# A nanobody against co-chaperonin GroES

This site on GroES poses a problem of mixed chemistry: its strands and loops set lysines and glutamates beside valine, isoleucine and tyrosine. A binder has to cover the nonpolar surface without stranding the polar groups next to it. The target is GroES from the Terrabacteria group, and the binder is a 120-residue nanobody.

Target sequence: MIRPLEDYVVLSVKKEEKTTVSGIILATEDKDKPAMGKVISIGPKVENIKVNDEVIYQSYAGTKVKLDEVEYLLVQSKNILAIVEK

Starting nanobody: DVQLVESGGGLVQPGGSLRLSCAASGDTRRIVQMGWYRQAPGKQRELVATINRGGTADYADSVKGRFTISRDNAKNTVYLQMNSLRPEDTAVYYCNALSIGEGALYYDYWGQGTLVTVSS

Predicted starting complex, target first:
């Protein structure tokens, strides 16, 4: 398990649907497109974001880290654009 | 390919206690968080408590100080100790496991639920 420092947030990524009309799955990458994720852990300086929040973040702003077969995304809180309200 | 089995629900008087258990089986190596949600009739399912792989717990405000989540890593089992129970705690309690795979993609797994009724 990763414990983020300062204003870093550990995210997981929400699966994006990429289905064509015929059922053929097209893998598309839009590196400028914001993405959605779930907050796994927050650093001590993070404000207004909680564990388990669903968030919108800048898709290429983070660093992926693999530990014990789990892949995490570390993102500074400034690159988290919004919290998805219920 | 993760299976969750809850147990420990039942009928209890106000002020009483119950302990819920949830055992995970199957592909448990990628589970990073387990927890409990509850759903009362006519209401949305709400978060009660979570515990991550490192043992850090988080609680809903409505249960802080009364409920304690814990984890037995050797058994892939989480527990919810519920003390000072109130009628408002009446709900179906669901175990949840959060797994993270390739590409940091997350997957939620859910148990079948166990009913907790707090009534005189």
């Amino acid at each position: 398990m990763i414990r983020p420092l300062e204003d870093y947030v550990v995210l997981s990524v929400k699966k994006e649907e990429k289905t064509t009309v015929s059922g053929i799955i097209l893998a598309t990458e839009d590196k400028d497109k914001p993405a959605m994720g779930k907050v796994i852990s927050i650093g001590p300086k993070v404000e207004n974001i909680k564990v388990n929040d669903e968030v919108i973040y800048q898709s290429y702003a983070g660093t992926k880290v693999k530990l014990d077969e789990v892949e995490y995304l570390l993102v500074q809180s400034k690159n988290i654009l919004a919290i998805v309200e219920k | 390919d993760v299976q969750l089995v809850e147990s420990g629900g039942g009928l209890v008087q106000p002020g009483g206690s119950l302990r819920l258990s949830c055992a995970a089986s199957g592909d448990t190596r990628r589970i990073v968080q387990m927890g409990w949600y509850r759903q009362a009739p006519g209401k949305q399912r709400e978060l009660v408590a979570t515990i991550n792989r490192g043992g850090t717990a988080d609680y809903a405000d409505s249960v802080k100080g009364r409920f304690t989540i814990s984890r037995d890593n050797a058994k892939n089992t989480v527990y919810l100790q519920m003390n000072s129970l109130r009628p408002e705690d009446t709900a179906v309690y669901y175990c949840n496991a959060l797994s993270i795979g390739e590409g940091a993609l997350y997957y939620d797994y859910w148990g079948q639920g166990t009913l907790v009724t707090v009534s005189s």

Residues are numbered sequentially along each chain, not by an antibody scheme. Every structure here is predicted, and every effect on binding is a model's judgment of the interface, not a measurement. Each mutant is made from the running best and compared with it.

## 1. Tyr106 to Ile

Binder Tyr106, in CDR3, lies against target Ser12, Val13, Lys14 and Lys38, and its backbone hydrogen-bonds with that of Val13. The Ile mutant is far inferior by the score. The model cannot place it reliably. A branched, wholly nonpolar side chain may suit these partly polar surroundings poorly.

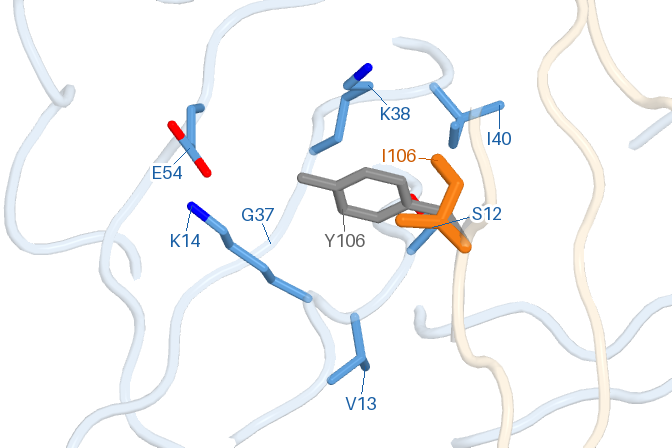
Tyr106 to Ile, overlaid on the earlier pose near Ser12, Val13, Lys14 and Lys38, with the old side chain gray, the new one orange and target residues blue. In every panel, a dashed line is a polar contact in that particular model; the discussion ignores those that don't recur across predictions.

## 2. Arg29 to Trp

In CDR1, binder Arg29 forms a salt bridge with target Glu69. With Trp, the model finds binding much less likely. No dependable pose emerges, perhaps because a neutral indole cannot supply the charge that pairs with the glutamate.

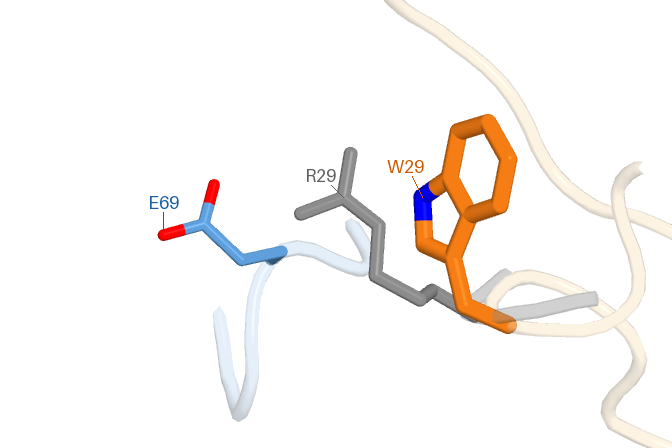
Arg29 to Trp, with target Glu69.

## 3. Gly54 to Tyr and Glu102 to Asn

Binder Gly54 in CDR2 grazes target Met1, and Glu102 in CDR3 grazes target Glu71. By the score, the double mutant is greatly inferior. Its placement is uncertain, and such faint original contacts neither explain the loss nor single out a mutation.

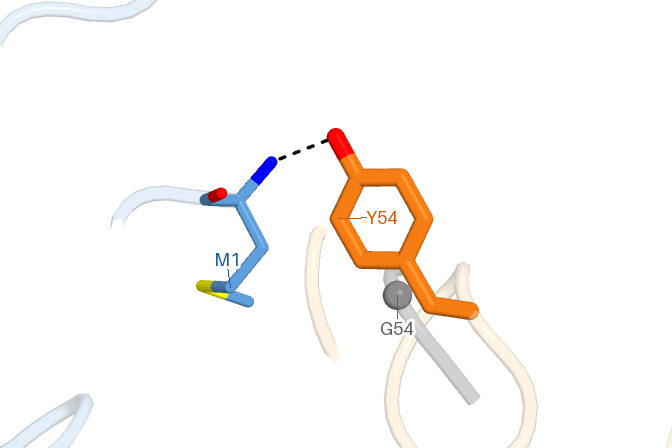
Gly54 to Tyr, with target Met1.

## 4. Tyr106 to Gln

The binder's Tyr106 ring sits among target Ser12, Val13, Lys14 and Lys38. The Gln mutant is superior by the score and becomes the running best.

Gln106 gives up the Lys38 contact, keeps the others and adds a hydrogen bond to Ser12, so its polar amide probably suits this spot. The wider interface shifts too. Binder Tyr37 hydrogen-bonds to target Lys38, and binder Leu47 and Asp58 engage target Asn52. Binder Asp108 loses its salt bridge with Lys38, and Ile100 leaves target Ile40.

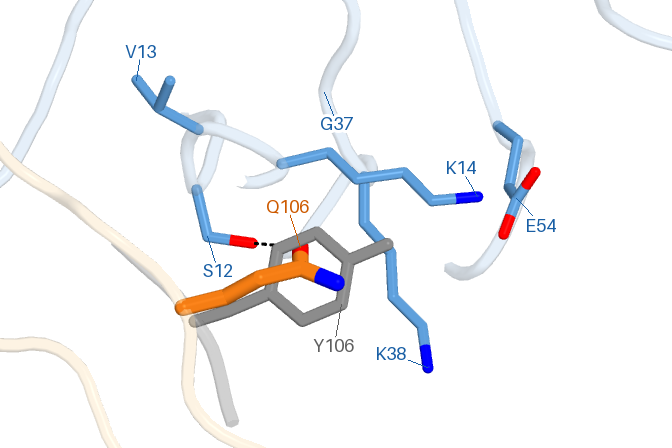
Tyr106 to Gln, with target Ser12, Val13, Lys14 and Lys38.

## 5. Gly101 to Glu

Binder Gly101 in CDR3 only brushes target Glu71. Glu makes binding less likely, by the model. The contact stays marginal, and binder Arg30 even gains a salt bridge with target Glu69, so the contacts leave the decline unexplained.

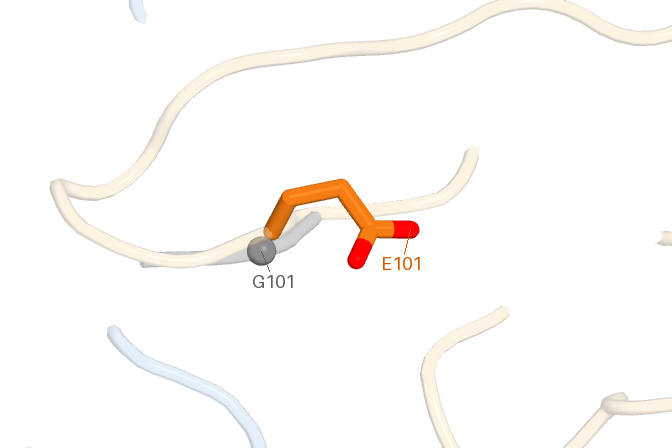
Gly101 to Glu, with no target residue near enough to draw.

## 6. Leu98 to Arg and Gly103 to Tyr

In CDR3, binder Leu98 rests on target Lys38 and Ile40, while the Gly103 backbone hydrogen-bonds to target Glu71. This mutant is much less likely to bind, by the model, and has no trustworthy pose. Putting a positive charge beside Lys38 is a plausible cause, but the two mutations cannot be separated.

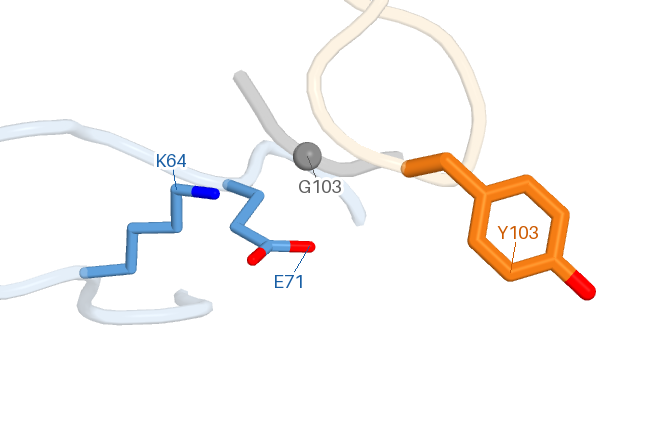
Gly103 to Tyr, overlaid on the earlier pose near target Lys64 and Glu71.

## 7. Gln106 to Ser

Binder Gln106 hydrogen-bonds to target Ser12 and lies along Ser12, Val13 and Lys14. Ser is inferior by the score. It hydrogen-bonds to the Val13 backbone but loses the Ser12 bond and the packing, while binder Leu98 comes off target Lys38 and Ile40. Polarity apparently needs enough reach to be useful here.

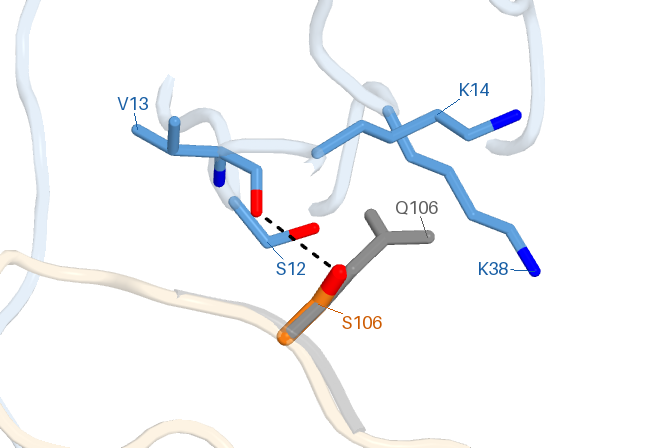
Gln106 to Ser, with target Ser12, Val13, Lys14 and Lys38.

## 8. Gly103 to Leu

Binder Gly103 holds target Glu71 through a backbone hydrogen bond. The Leu mutant scores about level, so Gly stays. Leu keeps that bond and leans on target Lys64, suggesting that there is room for a side chain but little reward for it.

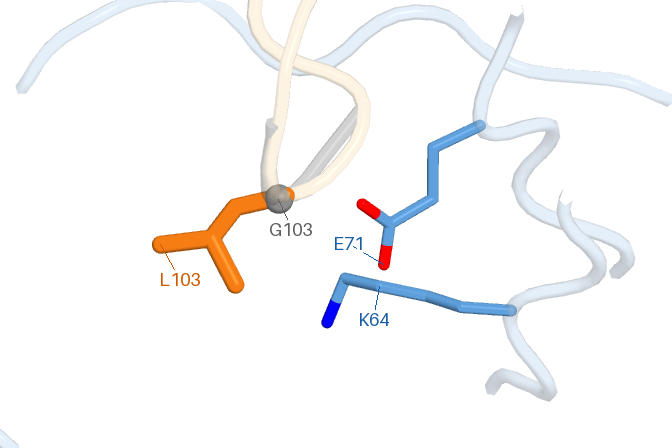
Gly103 to Leu, with target Lys64 and Glu71.

## 9. Asn52 to Ile

The binder's Asn52, in CDR2, sits against target Met1. By the model, the Ile mutant is more likely to bind, and it takes over as the running best.

Ile52 makes only light contact with target Met1 and Ile40. Elsewhere, binder Gln33 gains a hydrogen bond to target Lys38, and binder Asp58 settles against target Val51. A nonpolar side chain may suit Met1 and Ile40, though the benefit could be indirect.

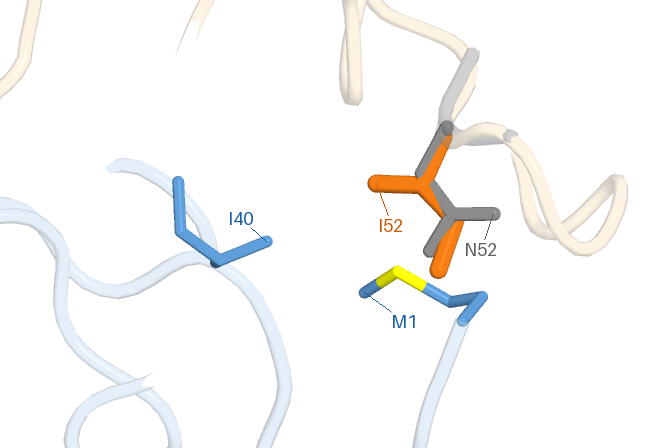
Binder Asn52 to Ile, with target Met1 and Ile40.

## 10. Leu105 to Glu and Tyr107 to Pro

In CDR3, binder Leu105 covers target Val13 and Lys15, while Tyr107 has no persistent contact. The pair is far inferior by the score, and the model settles on no clear pose. Glu puts charge against a valine, and Pro restricts the backbone next to the Gln106 pairing with Val13. Either could be responsible.

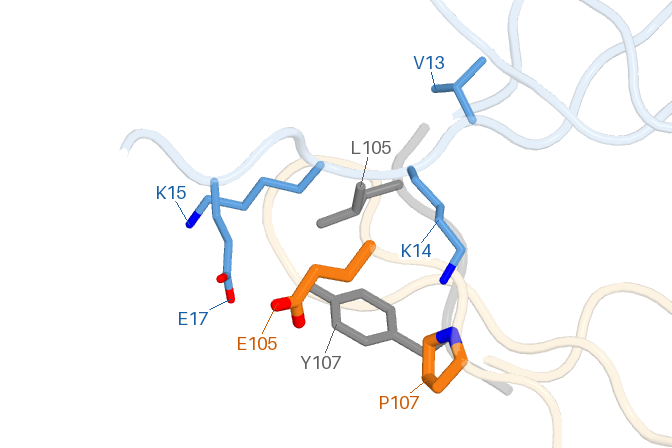
Leu105 to Glu and Tyr107 to Pro, with target Val13, Lys14, Lys15 and Glu17.

## 11. Gly103 to Glu

Binder Gly103 meets target Glu71 through its backbone alone. With Glu, predicted binding is essentially unchanged, and Gly is retained. The backbone bond survives and a salt bridge forms with target Lys64, but repulsion from nearby Glu71 may offset it. Binder Arg29 also loses its packing against target Glu69.

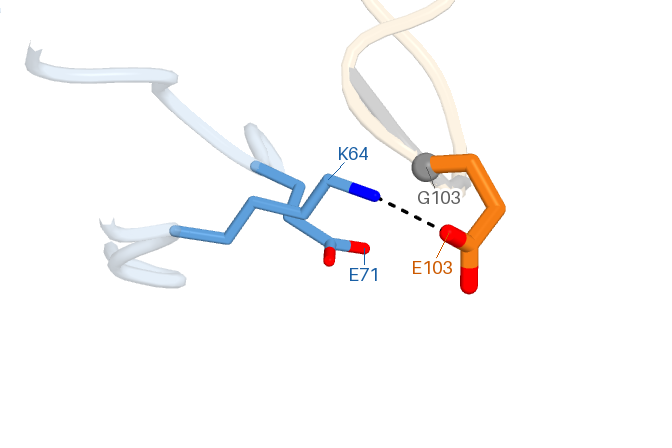
Gly103 to Glu, with target Lys64 and Glu71.

## 12. Gly54 to Asp and Ile100 to Leu

Binder Gly54 skims target Met1, and Ile100 in CDR3 nestles against target Ser12 and Val70. The score rates this mutant superior, and both mutations pass into the running best.

Asp54 still hardly meets Met1, whereas Leu100 extends its contacts to target Tyr72. Binder Val32 moves from target Val70 to Tyr72, Ala104 also reaches Tyr72, and Tyr107 meets target Lys15. Binder Arg29 and Gln106 lose packing against Glu69 and Lys14, respectively. Better coverage of Tyr72 may account for the gain, but neither mutation is tested alone.

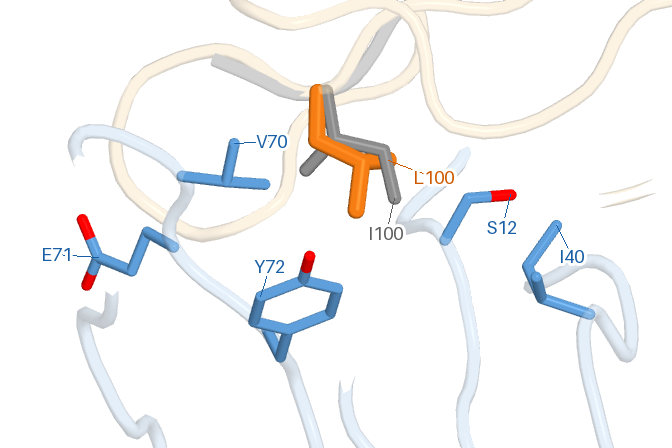
Ile100 to Leu, with target Ser12, Ile40, Val70, Glu71 and Tyr72.

## 13. Thr50 to Tyr

Binder Thr50 in CDR2 hydrogen-bonds to target Asn52. The model judges the Tyr mutant less likely to bind. The ring rests on target Val51, and binder Val32 and Leu100 reach Ile40, but the Asn52 bond is gone. So are the contacts of binder Leu47 with Asn52, Gln33 with Lys38 and Val32 with Tyr72. The bulkier residue seems to unsettle this polar network.

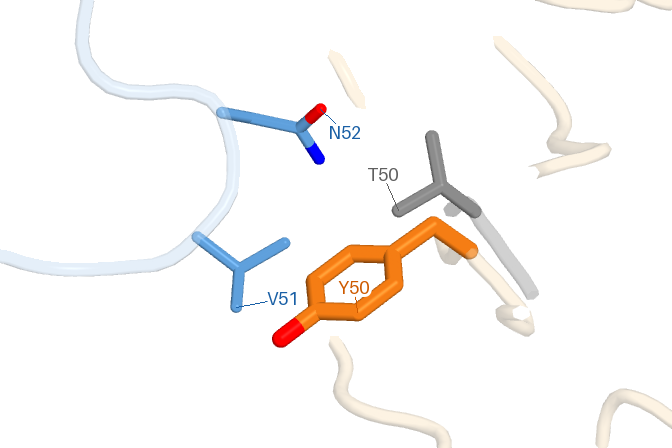
Thr50 to Tyr, with target Val51 and Asn52.

## 14. Arg53 to Lys

In CDR2, binder Arg53 lies against target Met1. Lys leaves the score about where it was and is not kept. It covers Met1 too, presumably with its similar aliphatic stem, although binder Val32 loses contact with target Tyr72.

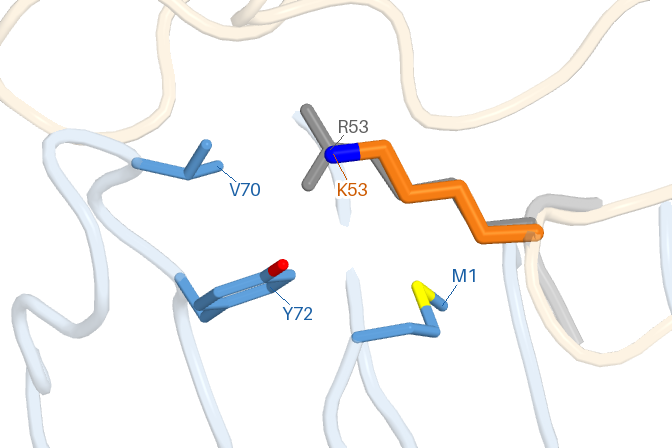
Arg53 to Lys, with target Met1, Val70 and Tyr72.

## 15. Leu100 to Ala

Binder Leu100 fills the space by target Ser12, Val70 and Tyr72. Ala proves far inferior by the score. All of that packing disappears, and a backbone hydrogen bond with target Glu71 takes its place. Binder Arg29 and Arg30 close on target Glu69, and Val32 on Val70, but these contacts apparently cannot replace the lost nonpolar bulk.

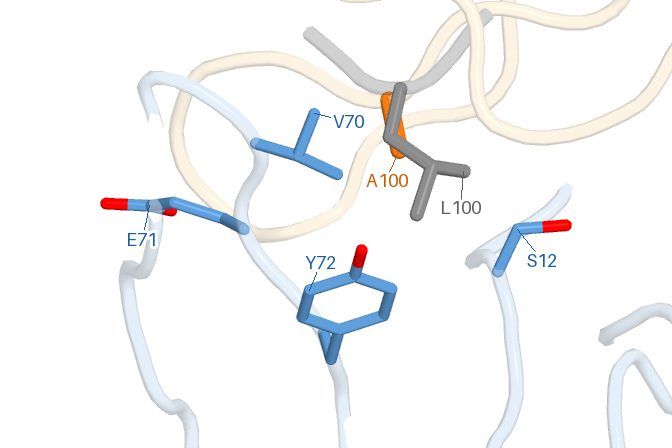
Leu100 to Ala, with target Ser12, Val70, Glu71 and Tyr72.

## 16. Gln106 to Met

Binder Gln106 touches and hydrogen-bonds to target Ser12, with its backbone paired to Val13. Binding becomes far less likely with Met, by the model, and no reliable pose is found. Met has similar reach but no amide. Taken with Ile, Ser and Tyr, this suggests that the position needs both length and a hydrogen-bonding tip.

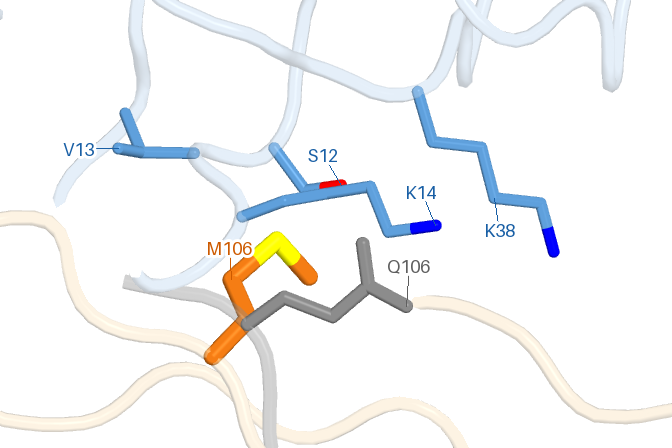
Gln106 to Met, overlaid on the earlier pose near target Ser12, Val13, Lys14 and Lys38.

## 17. Gly101 to Asp

Binder Gly101 sits at the fringe of target Glu71. The Asp mutant is comparable by the score, and Gly remains. Contact is still slight. Nothing in the contacts explains why Asp is tolerated here when Glu, in an earlier design, is not.

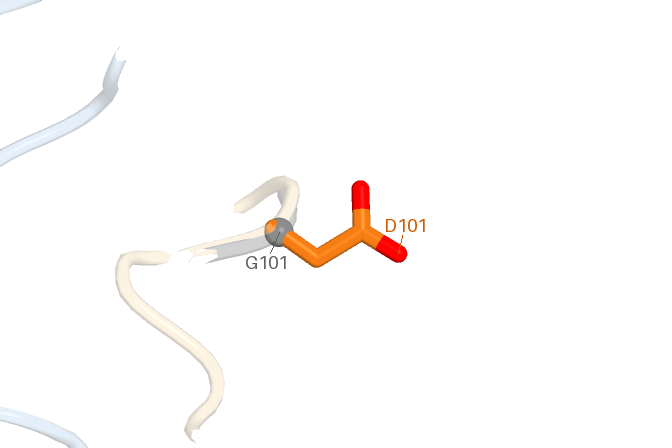
Gly101 to Asp, with no target residue near enough to draw.

## 18. Arg29 to Lys

Binder Arg29 pairs its charge with target Glu69. The Lys mutant is about as likely to bind, by the model, so Arg stays. The salt bridge persists, though binder Tyr107 slips off target Lys15. Set beside Trp, this suggests that positive charge matters more than which residue supplies it.

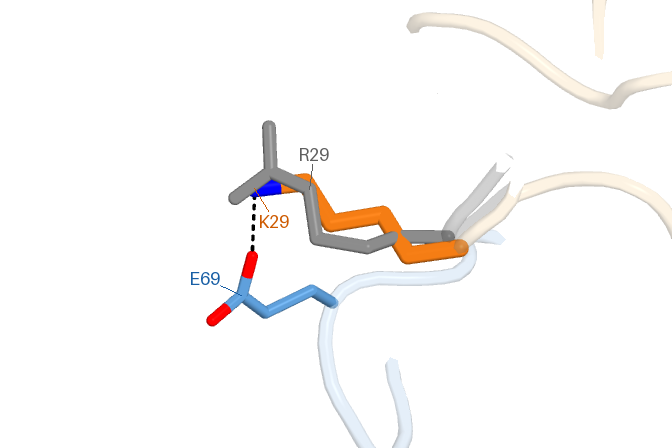
Arg29 to Lys, with target Glu69.

## The final design and what the target wants

The best design is mutant 12, which carries Asn52 to Ile, Gly54 to Asp, Ile100 to Leu and Tyr106 to Gln. It is far superior to the start by the score, and its interface is predicted with confidence.

Final nanobody: DVQLVESGGGLVQPGGSLRLSCAASGDTRRIVQMGWYRQAPGKQRELVATIIRDGTADYADSVKGRFTISRDNAKNTVYLQMNSLRPEDTAVYYCNALSLGEGALQYDYWGQGTLVTVSS

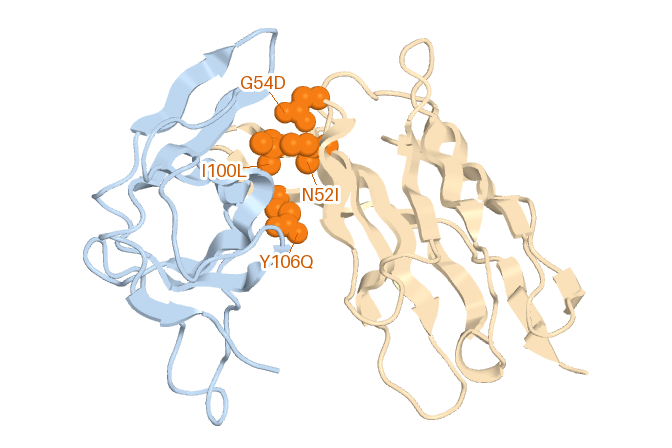
The whole final complex, with the target pale blue, the binder pale orange and the side chains that differ from the start as orange spheres.

The predictions favor an interface built around CDR3. Binder position 100 needs a sizeable aliphatic side chain, such as Leu, against target Ser12, Val70 and Tyr72. Position 106 does best with Gln, which hydrogen-bonds to Ser12 while the backbones at 104 and 106 pair with Val13. Leu98 and Leu105 cover neighboring surface, though neither is tested alone.

Around this core, the model favors a positive charge at binder position 29 for target Glu69, and Ile over Asn at binder position 52 near target Met1. It prefers small, polar Thr50, which joins binder Gln33, Tyr37 and Asp58 in the hydrogen bonds to target Asn52 and Lys38.

The predictions argue against Ala at binder position 100, nonpolar or short side chains at 106, Trp at 29, Tyr at 50 and Glu at 101. Reaching for target Lys64 from position 103 adds a contact but no predicted benefit.